# A nanobody against a lysine-rich surface

How do you grip a surface covered in lysines? Each has a charged tip that water already satisfies and a hydrocarbon stem that could use some cover. Our site, on a VanZ-like domain-containing protein from an Ignavibacteriales bacterium, spreads them over helices and loops, among other polar and hydrophobic side chains. A binder must balance charge against shape.

Here is the target: MAITTDISDKVNHFGAYGLLSVFLYLNLHFQNKLKLFSKYPGIFTLLIASTYGLLDEIHQMFVPGRSAEFLDWVADFSGSLIAVLITEYLIKKFKQNEIEKSKLKVGTF

And here is our starting nanobody: QVQLVESGGGLVQAGGSLRLSCAASGFTDDDYNNYWYRQAPGKEREWVAAILDDESLIEYADSVKGRFTISRDNAKNTVYLQMNSLKPEDTAVYYCYVDDPGDYWGQGTQVTVSA

Co-folded model of the target and the binder:
Amino acid sequence: MAITTDISDKVNHFGAYGLLSVFLYLNLHFQNKLKLFSKYPGIFTLLIASTYGLLDEIHQMFVPGRSAEFLDWVADFSGSLIAVLITEYLIKKFKQNEIEKSKLKVGTF
Amino acid sequence: QVQLVESGGGLVQAGGSLRLSCAASGFTDDDYNNYWYRQAPGKEREWVAAILDDESLIEYADSVKGRFTISRDNAKNTVYLQMNSLKPEDTAVYYCYVDDPGDYWGQGTQVTVSA
């Protein structure tokens, strides 16, 4: 019971921050108010998510019955990193497909 | 509304250079992809180069790779096509194109390369 609960906690951290990071990345990438965020959405996603994970671990030091766990933060960061890498790959592939579609436009003007 | 204005075409001898400009106006933001196409007399329109809105991808047709350079100045909403080592087969009307949010074409600028 305790072993399966501990593994489930790490998987939950990884999955939650992975999902968070996908949505955060897309919001930064597609917003048009701050060009810096849309230019570097991966870096800012990782900075925001990893900082939030660290602050959450620090906050747990002050919660009765909870403790800070470095491996929880590692799971958080790993989930965010993998999500950012996958999301960047898919966006780049989509953009490459747009260019390939443009090569097929033919006809006289 | 949305307008694309090409400029910089002209007559040049083989081996020479020209720089085409495509000034965009009427867009509400600057997140559009820019393309250059060309059409020689009696031929179908040919894709030449592309630059994405964030400059993450730049691509060229094999026939112009190494000789043409596409670049973008977002402060001026202007895309450039630097054409070096021009050949007579580069003679064409060059068109600027934007595909998002719709299909917008410029009027074209004539480039003529003499032997």

Numbering runs sequentially along each chain, without an antibody scheme. All the structures, and every verdict on whether binding rises, falls or holds, come from computation rather than measurement. Each round mutates the working design, our best so far, and is compared with it.

## CDR1, CDR2 and the helical face

We begin with D30S, Y35G and S56I. The nanobody's Asp30 forms a salt bridge with target Lys35, its Tyr35 rests on target Ser102, and its Ser56 grazes target Lys95. The trio is predicted to weaken binding. No reliable pose emerges, so we can only suspect the loss of a charge and a ring.

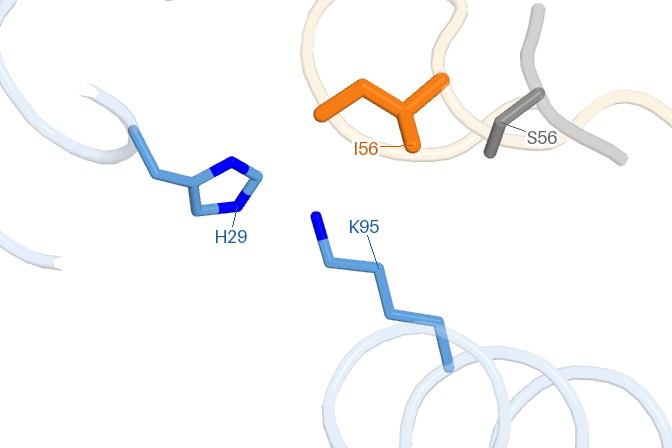
S56I near target His29 and Lys95, with the old side chain gray, the new one orange and the target's residues blue. Only one of the repeated predictions is pictured each time, with dashes for its possible hydrogen bonds; some don't hold up in repeat predictions, and the text doesn't count them.

Round two brings Y35F, L57F and Y97S. Besides Tyr35, this replaces Leu57, which lies against target Lys95, Gln96 and Ile99, and Tyr97, which covers target Lys105. The modelled interaction is essentially unaffected, and we keep the working design. Phe35 still meets Ser102, Phe57 lies on target Lys92 and Lys95, and Ser97 finds no steady partner. The hydroxyl at 35 and the ring at 97 may be dispensable, though effects could cancel.

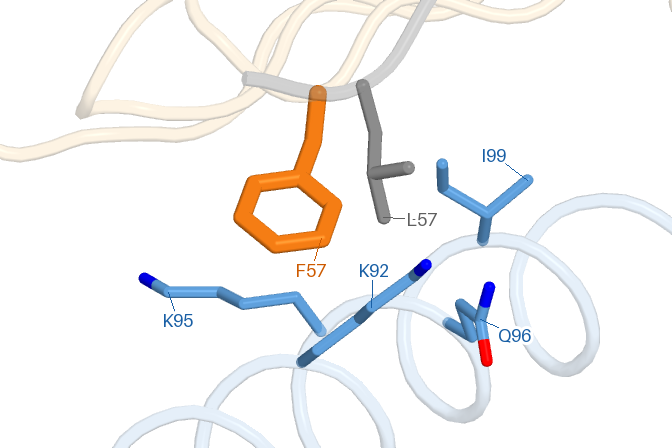
L57F beside target Lys92, Lys95, Gln96 and Ile99.

Next come L52E, L57D and Y97W. Both leucines touch target Lys95 and Ile99, while Tyr97 sits on target Lys105. This variant is predicted to perform worse than the working design. Again there is no trustworthy pose. Acids may look attractive near lysine, but they are plausibly poor cover for an isoleucine.

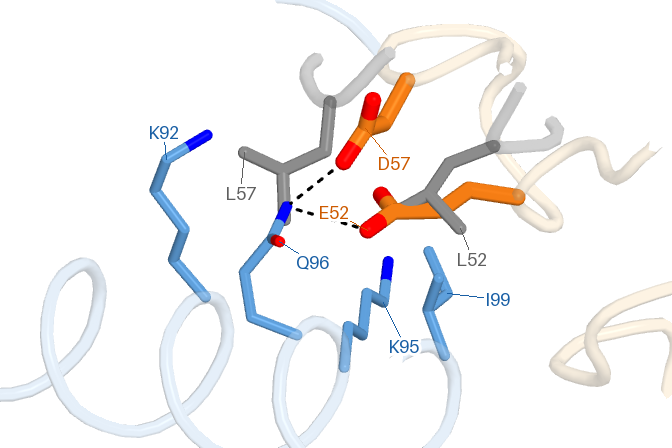
L57D and L52E with target Lys92, Lys95, Gln96 and Ile99.

## The CDR2 loop

Round four tries D53W and D54P. Asp53 has no steady partner, and Asp54 pairs with target Lys95. When these mutations enter the working design, predicted binding improves, and we carry both forward. The pose shifts: Trp53 lies on target Phe30 and hydrogen-bonds through its backbone to target Lys95, while Pro54 nestles against target His29, Phe30 and Ser38. Burying this aromatic patch apparently outweighs the lost salt bridges, including Asp30's to target Lys35.

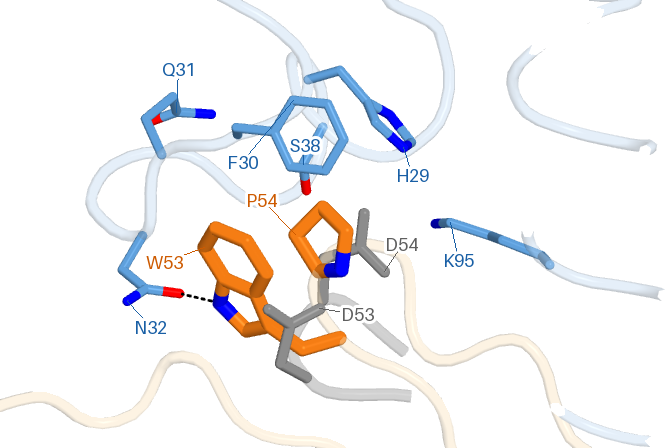
D54P and D53W, with the old binder laid onto the new pose, among target His29, Phe30, Gln31, Asn32, Ser38 and Lys95.

Now consider S56D, at a serine that currently makes no lasting contact. With this mutation, computed binding improves, and it joins the working design. Asp56 forms a salt bridge with target Lys35, the lysine that Asp30 has just released. The likely benefit is a new charge pair at little cost to packing.

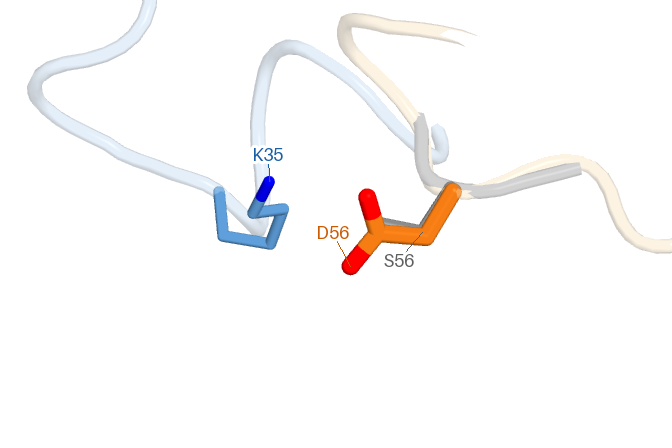
S56D and target Lys35.

Round six tests L57F alone, where the leucine leans on target Lys95. Predicted affinity is about unaltered, so the leucine stays. Phenylalanine covers the same lysine, suggesting that either hydrophobic side chain will serve. Hydrogen bonds appear from Trp53 to target Asn32 and from Tyr97 to target Lys105, without evident benefit.

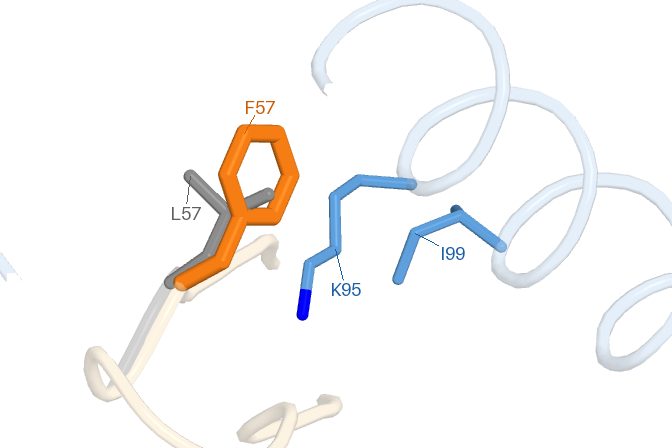
L57F next to target Lys95 and Ile99.

Round seven combines D30I, E55D and L57F. Asp30 hydrogen-bonds to target Asn32, Glu55 touches target His29 and Lys39 while pairing with target Lys95, and Leu57 rests on that same Lys95. The combination is predicted to strengthen binding, and all three mutations are adopted. Ile30 holds Asn32 through its backbone, and Asp55 and Phe57 keep their predecessors' partners. Trp53 trades its backbone bond to Lys95 for a bond to Asn32. Since L57F alone is neutral, the other mutations probably contribute, but the contacts hardly explain the gain.

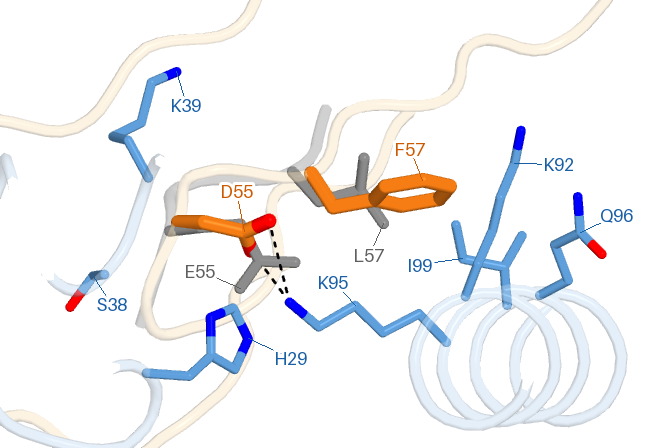
E55D and L57F amid target His29, Ser38, Lys39, Lys92, Lys95, Gln96 and Ile99.

## Where CDR2 meets the target's helices

We turn to W53D, P54D and D103E. Trp53 contacts target Phe30 and Asn32. Pro54 fits against target His29, Phe30 and Ser38, its backbone bonded to target Lys35, and Asp103 pairs with target Lys105. The modelled interaction suffers badly, so the variant is set aside. Yet every new acid has a salt bridge: Asp53 to Lys95, Asp54 to Lys35, and Glu103 to Lys105. Those pairs seem unable to repay the uncovering of Phe30.

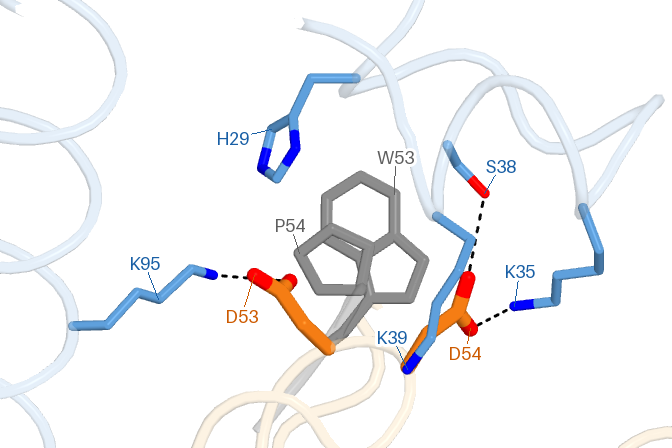
P54D and W53D, with the old binder laid onto the new pose, near target His29, Lys35, Ser38, Lys39 and Lys95.

Round nine makes L52F and F57M. Leu52 sits on target Lys95 and Ile99, and Phe57 on Lys95. The variant is expected to perform worse than the working design and is dropped. Phe52 keeps the leucine's partners and adds target Glu98, while Met57 still meets Lys95. The contacts reveal no clear cause.

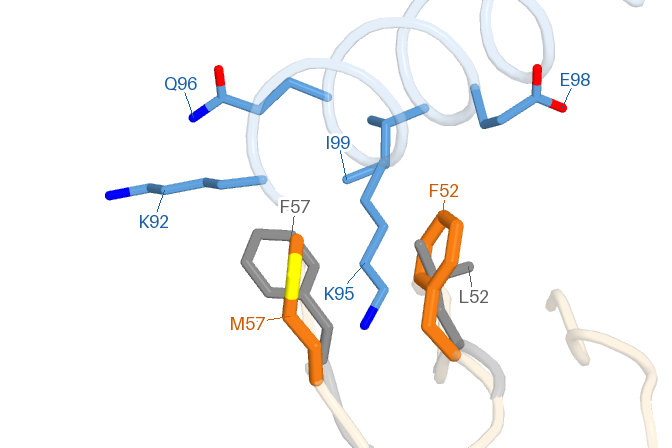
L52F and F57M with target Lys92, Lys95, Gln96, Glu98 and Ile99.

What about P54Y, replacing the proline against target His29, Phe30 and Ser38? When it is introduced, predicted binding weakens sharply, so proline stays. Tyr54 reaches target His29, Phe30 and Lys95, but its backbone bonds to Ser38 instead of Lys35. Ile30 and Trp53 both lose their hydrogen bonds to target Asn32. Proline's compact, rigid ring probably sets a loop shape that its neighbors depend on.

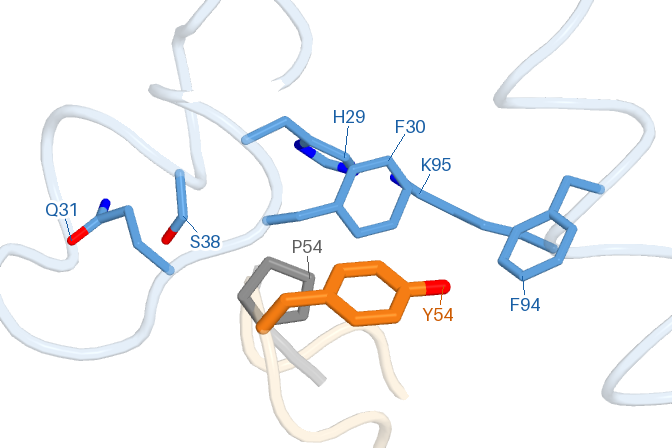
P54Y among target His29, Phe30, Gln31, Ser38, Phe94 and Lys95.

Round eleven pairs Y35W with D55H. Tyr35 rests on target Ser102, and Asp55 touches target His29 and Lys39 while bridging to target Lys95. With these mutations, computed binding falls steeply, and neither is kept. Trp35 spreads over target Glu98, Ile99 and Ser102, framework Trp47 loses its hydrogen bond to Ser102, and His55 has no steady partner. Crowding, the missing acid, or both could be responsible.

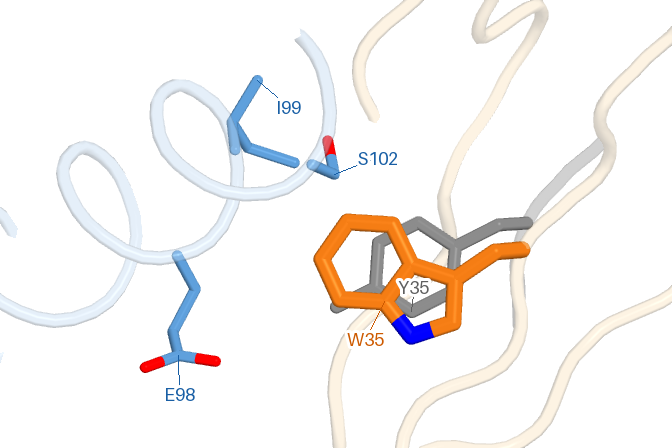
Y35W facing target Glu98, Ile99 and Ser102.

Then we have D55L and D103E, replacing the aspartates that pair with target Lys95 and Lys105, respectively. Predicted affinity is compromised, and the working design stands. Glu103 preserves its salt bridge, whereas Leu55 merely brushes target Lys39. Losing the charge at 55 is the likelier cause, consistent with the histidine variant, though neither round isolates it.

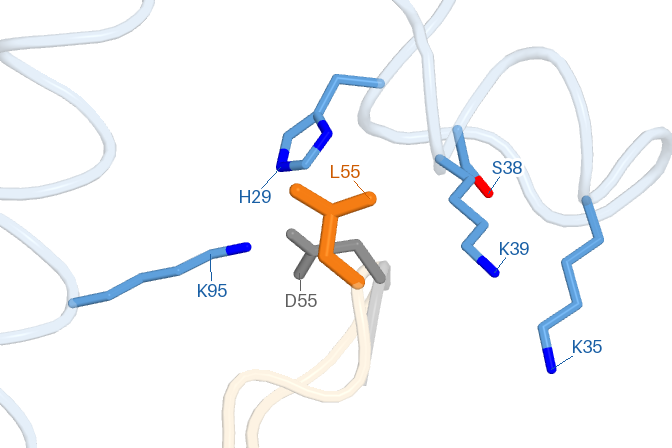
D55L near target His29, Lys35, Ser38, Lys39 and Lys95.

Round thirteen brings P54Q and F57E, changing the proline on the target's His29–Phe30 patch and the ring on target Lys95. The pair is predicted to weaken binding greatly and is discarded. Gln54 retains only His29, and Glu57 scarcely reaches target Lys95 and Ile99. Flexible polar side chains seem to be poor substitutes for this packing, although we cannot divide the blame.

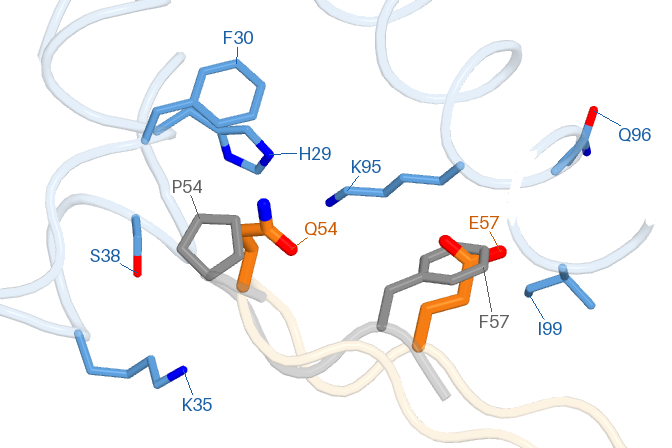
P54Q and F57E with target His29, Phe30, Lys35, Ser38, Lys95, Gln96 and Ile99.

## CDR3 and the CDR1 edge

In CDR3, D99Y replaces an aspartate lying near the like charge of target Glu98. The computed interaction is little affected, so we keep Asp99. Tyr99 makes no lasting contact. Perhaps water already screens the repulsion, leaving little to gain by removing it.

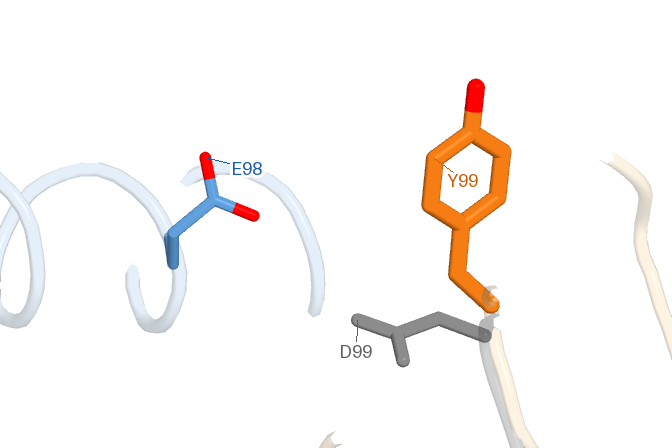
D99Y and target Glu98.

Round fifteen tries D29N and D56F. Asp29 hydrogen-bonds to target Asn32, and Asp56 pairs with target Lys35. The variant is predicted to perform worse than the working design, and we leave it behind. Asn29 has no steady partner, while Phe56 settles on target Ser38 and Lys39. The new packing apparently cannot replace the lost polar contacts, which fits the earlier benefit of S56D.

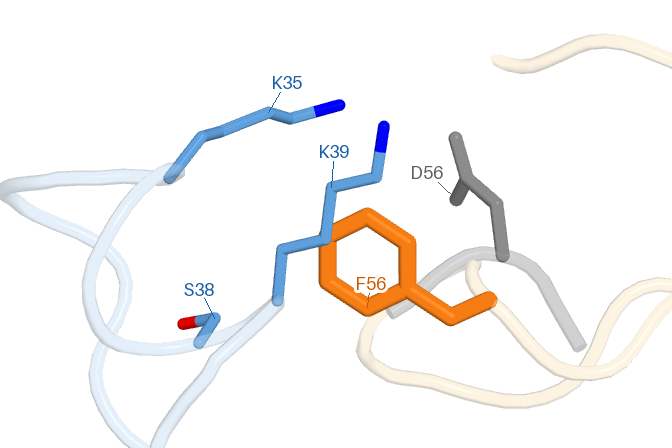
D56F beside target Lys35, Ser38 and Lys39.

Round sixteen combines N33V and D103E. Asn33 only skims target Glu98, and Asp103 bridges to target Lys105. When these are introduced, modelled binding weakens, so neither is retained. Val33 makes no steady contact, and Glu103 keeps the bridge. Elsewhere, Ile30 loses its bond to target Asn32 and Asp55 leaves target Lys39. A small shift in pose may be responsible, but its origin is unclear.

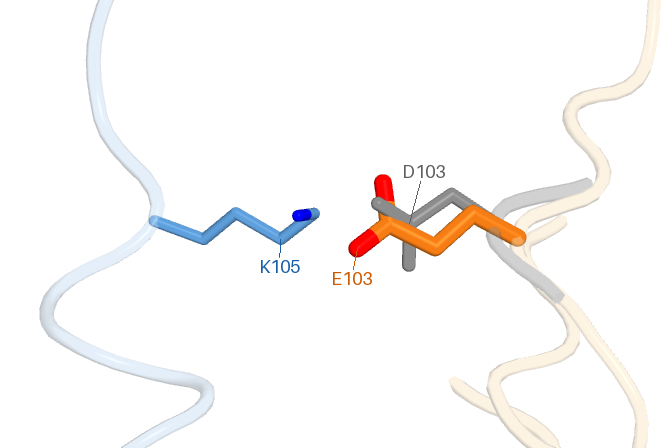
D103E and target Lys105.

## The whole interface

The best design overall comes from round seven and carries D30I, D53W, D54P, E55D, S56D and L57F. It is predicted to bind far better than the starting nanobody, with moderate confidence in the modelled interface.

Its sequence is: QVQLVESGGGLVQAGGSLRLSCAASGFTDIDYNNYWYRQAPGKEREWVAAILWPDDFIEYADSVKGRFTISRDNAKNTVYLQMNSLKPEDTAVYYCYVDDPGDYWGQGTQVTVSA

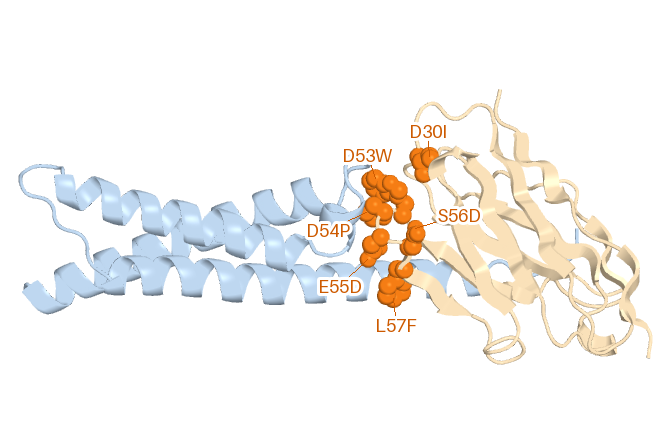
The final complex, with the target pale blue, the binder pale orange and the side chains that differ from the start as orange spheres.

So what does this target want? The predictions favor a large aromatic at nanobody position 53 and proline at 54, together covering target His29 and Phe30. They favor acids at 55 and 56, paired with target Lys95 and Lys35. They also favor hydrophobic cover along the target's helix, with leucine at 52 on Lys95 and Ile99, and leucine or phenylalanine at 57 on Lys95.

Around that core, the best model holds target Asn32 with Asp29, Trp53 and the backbone of Ile30. Nanobody Tyr35, Tyr37 and Trp47 meet target Ser102, and Asp103 pairs with target Lys105. Framework Arg45, Tyr95 and Trp105 hold the target's tail, though no round mutates them.

The predictions argue against replacing the proline and, less directly, against removing the acids at 55 and 56, enlarging 35 or 52, or putting acids at 52, 53 or 57. On this lysine-rich surface, they favor charges placed beside well-fitted packing, with that packing left intact.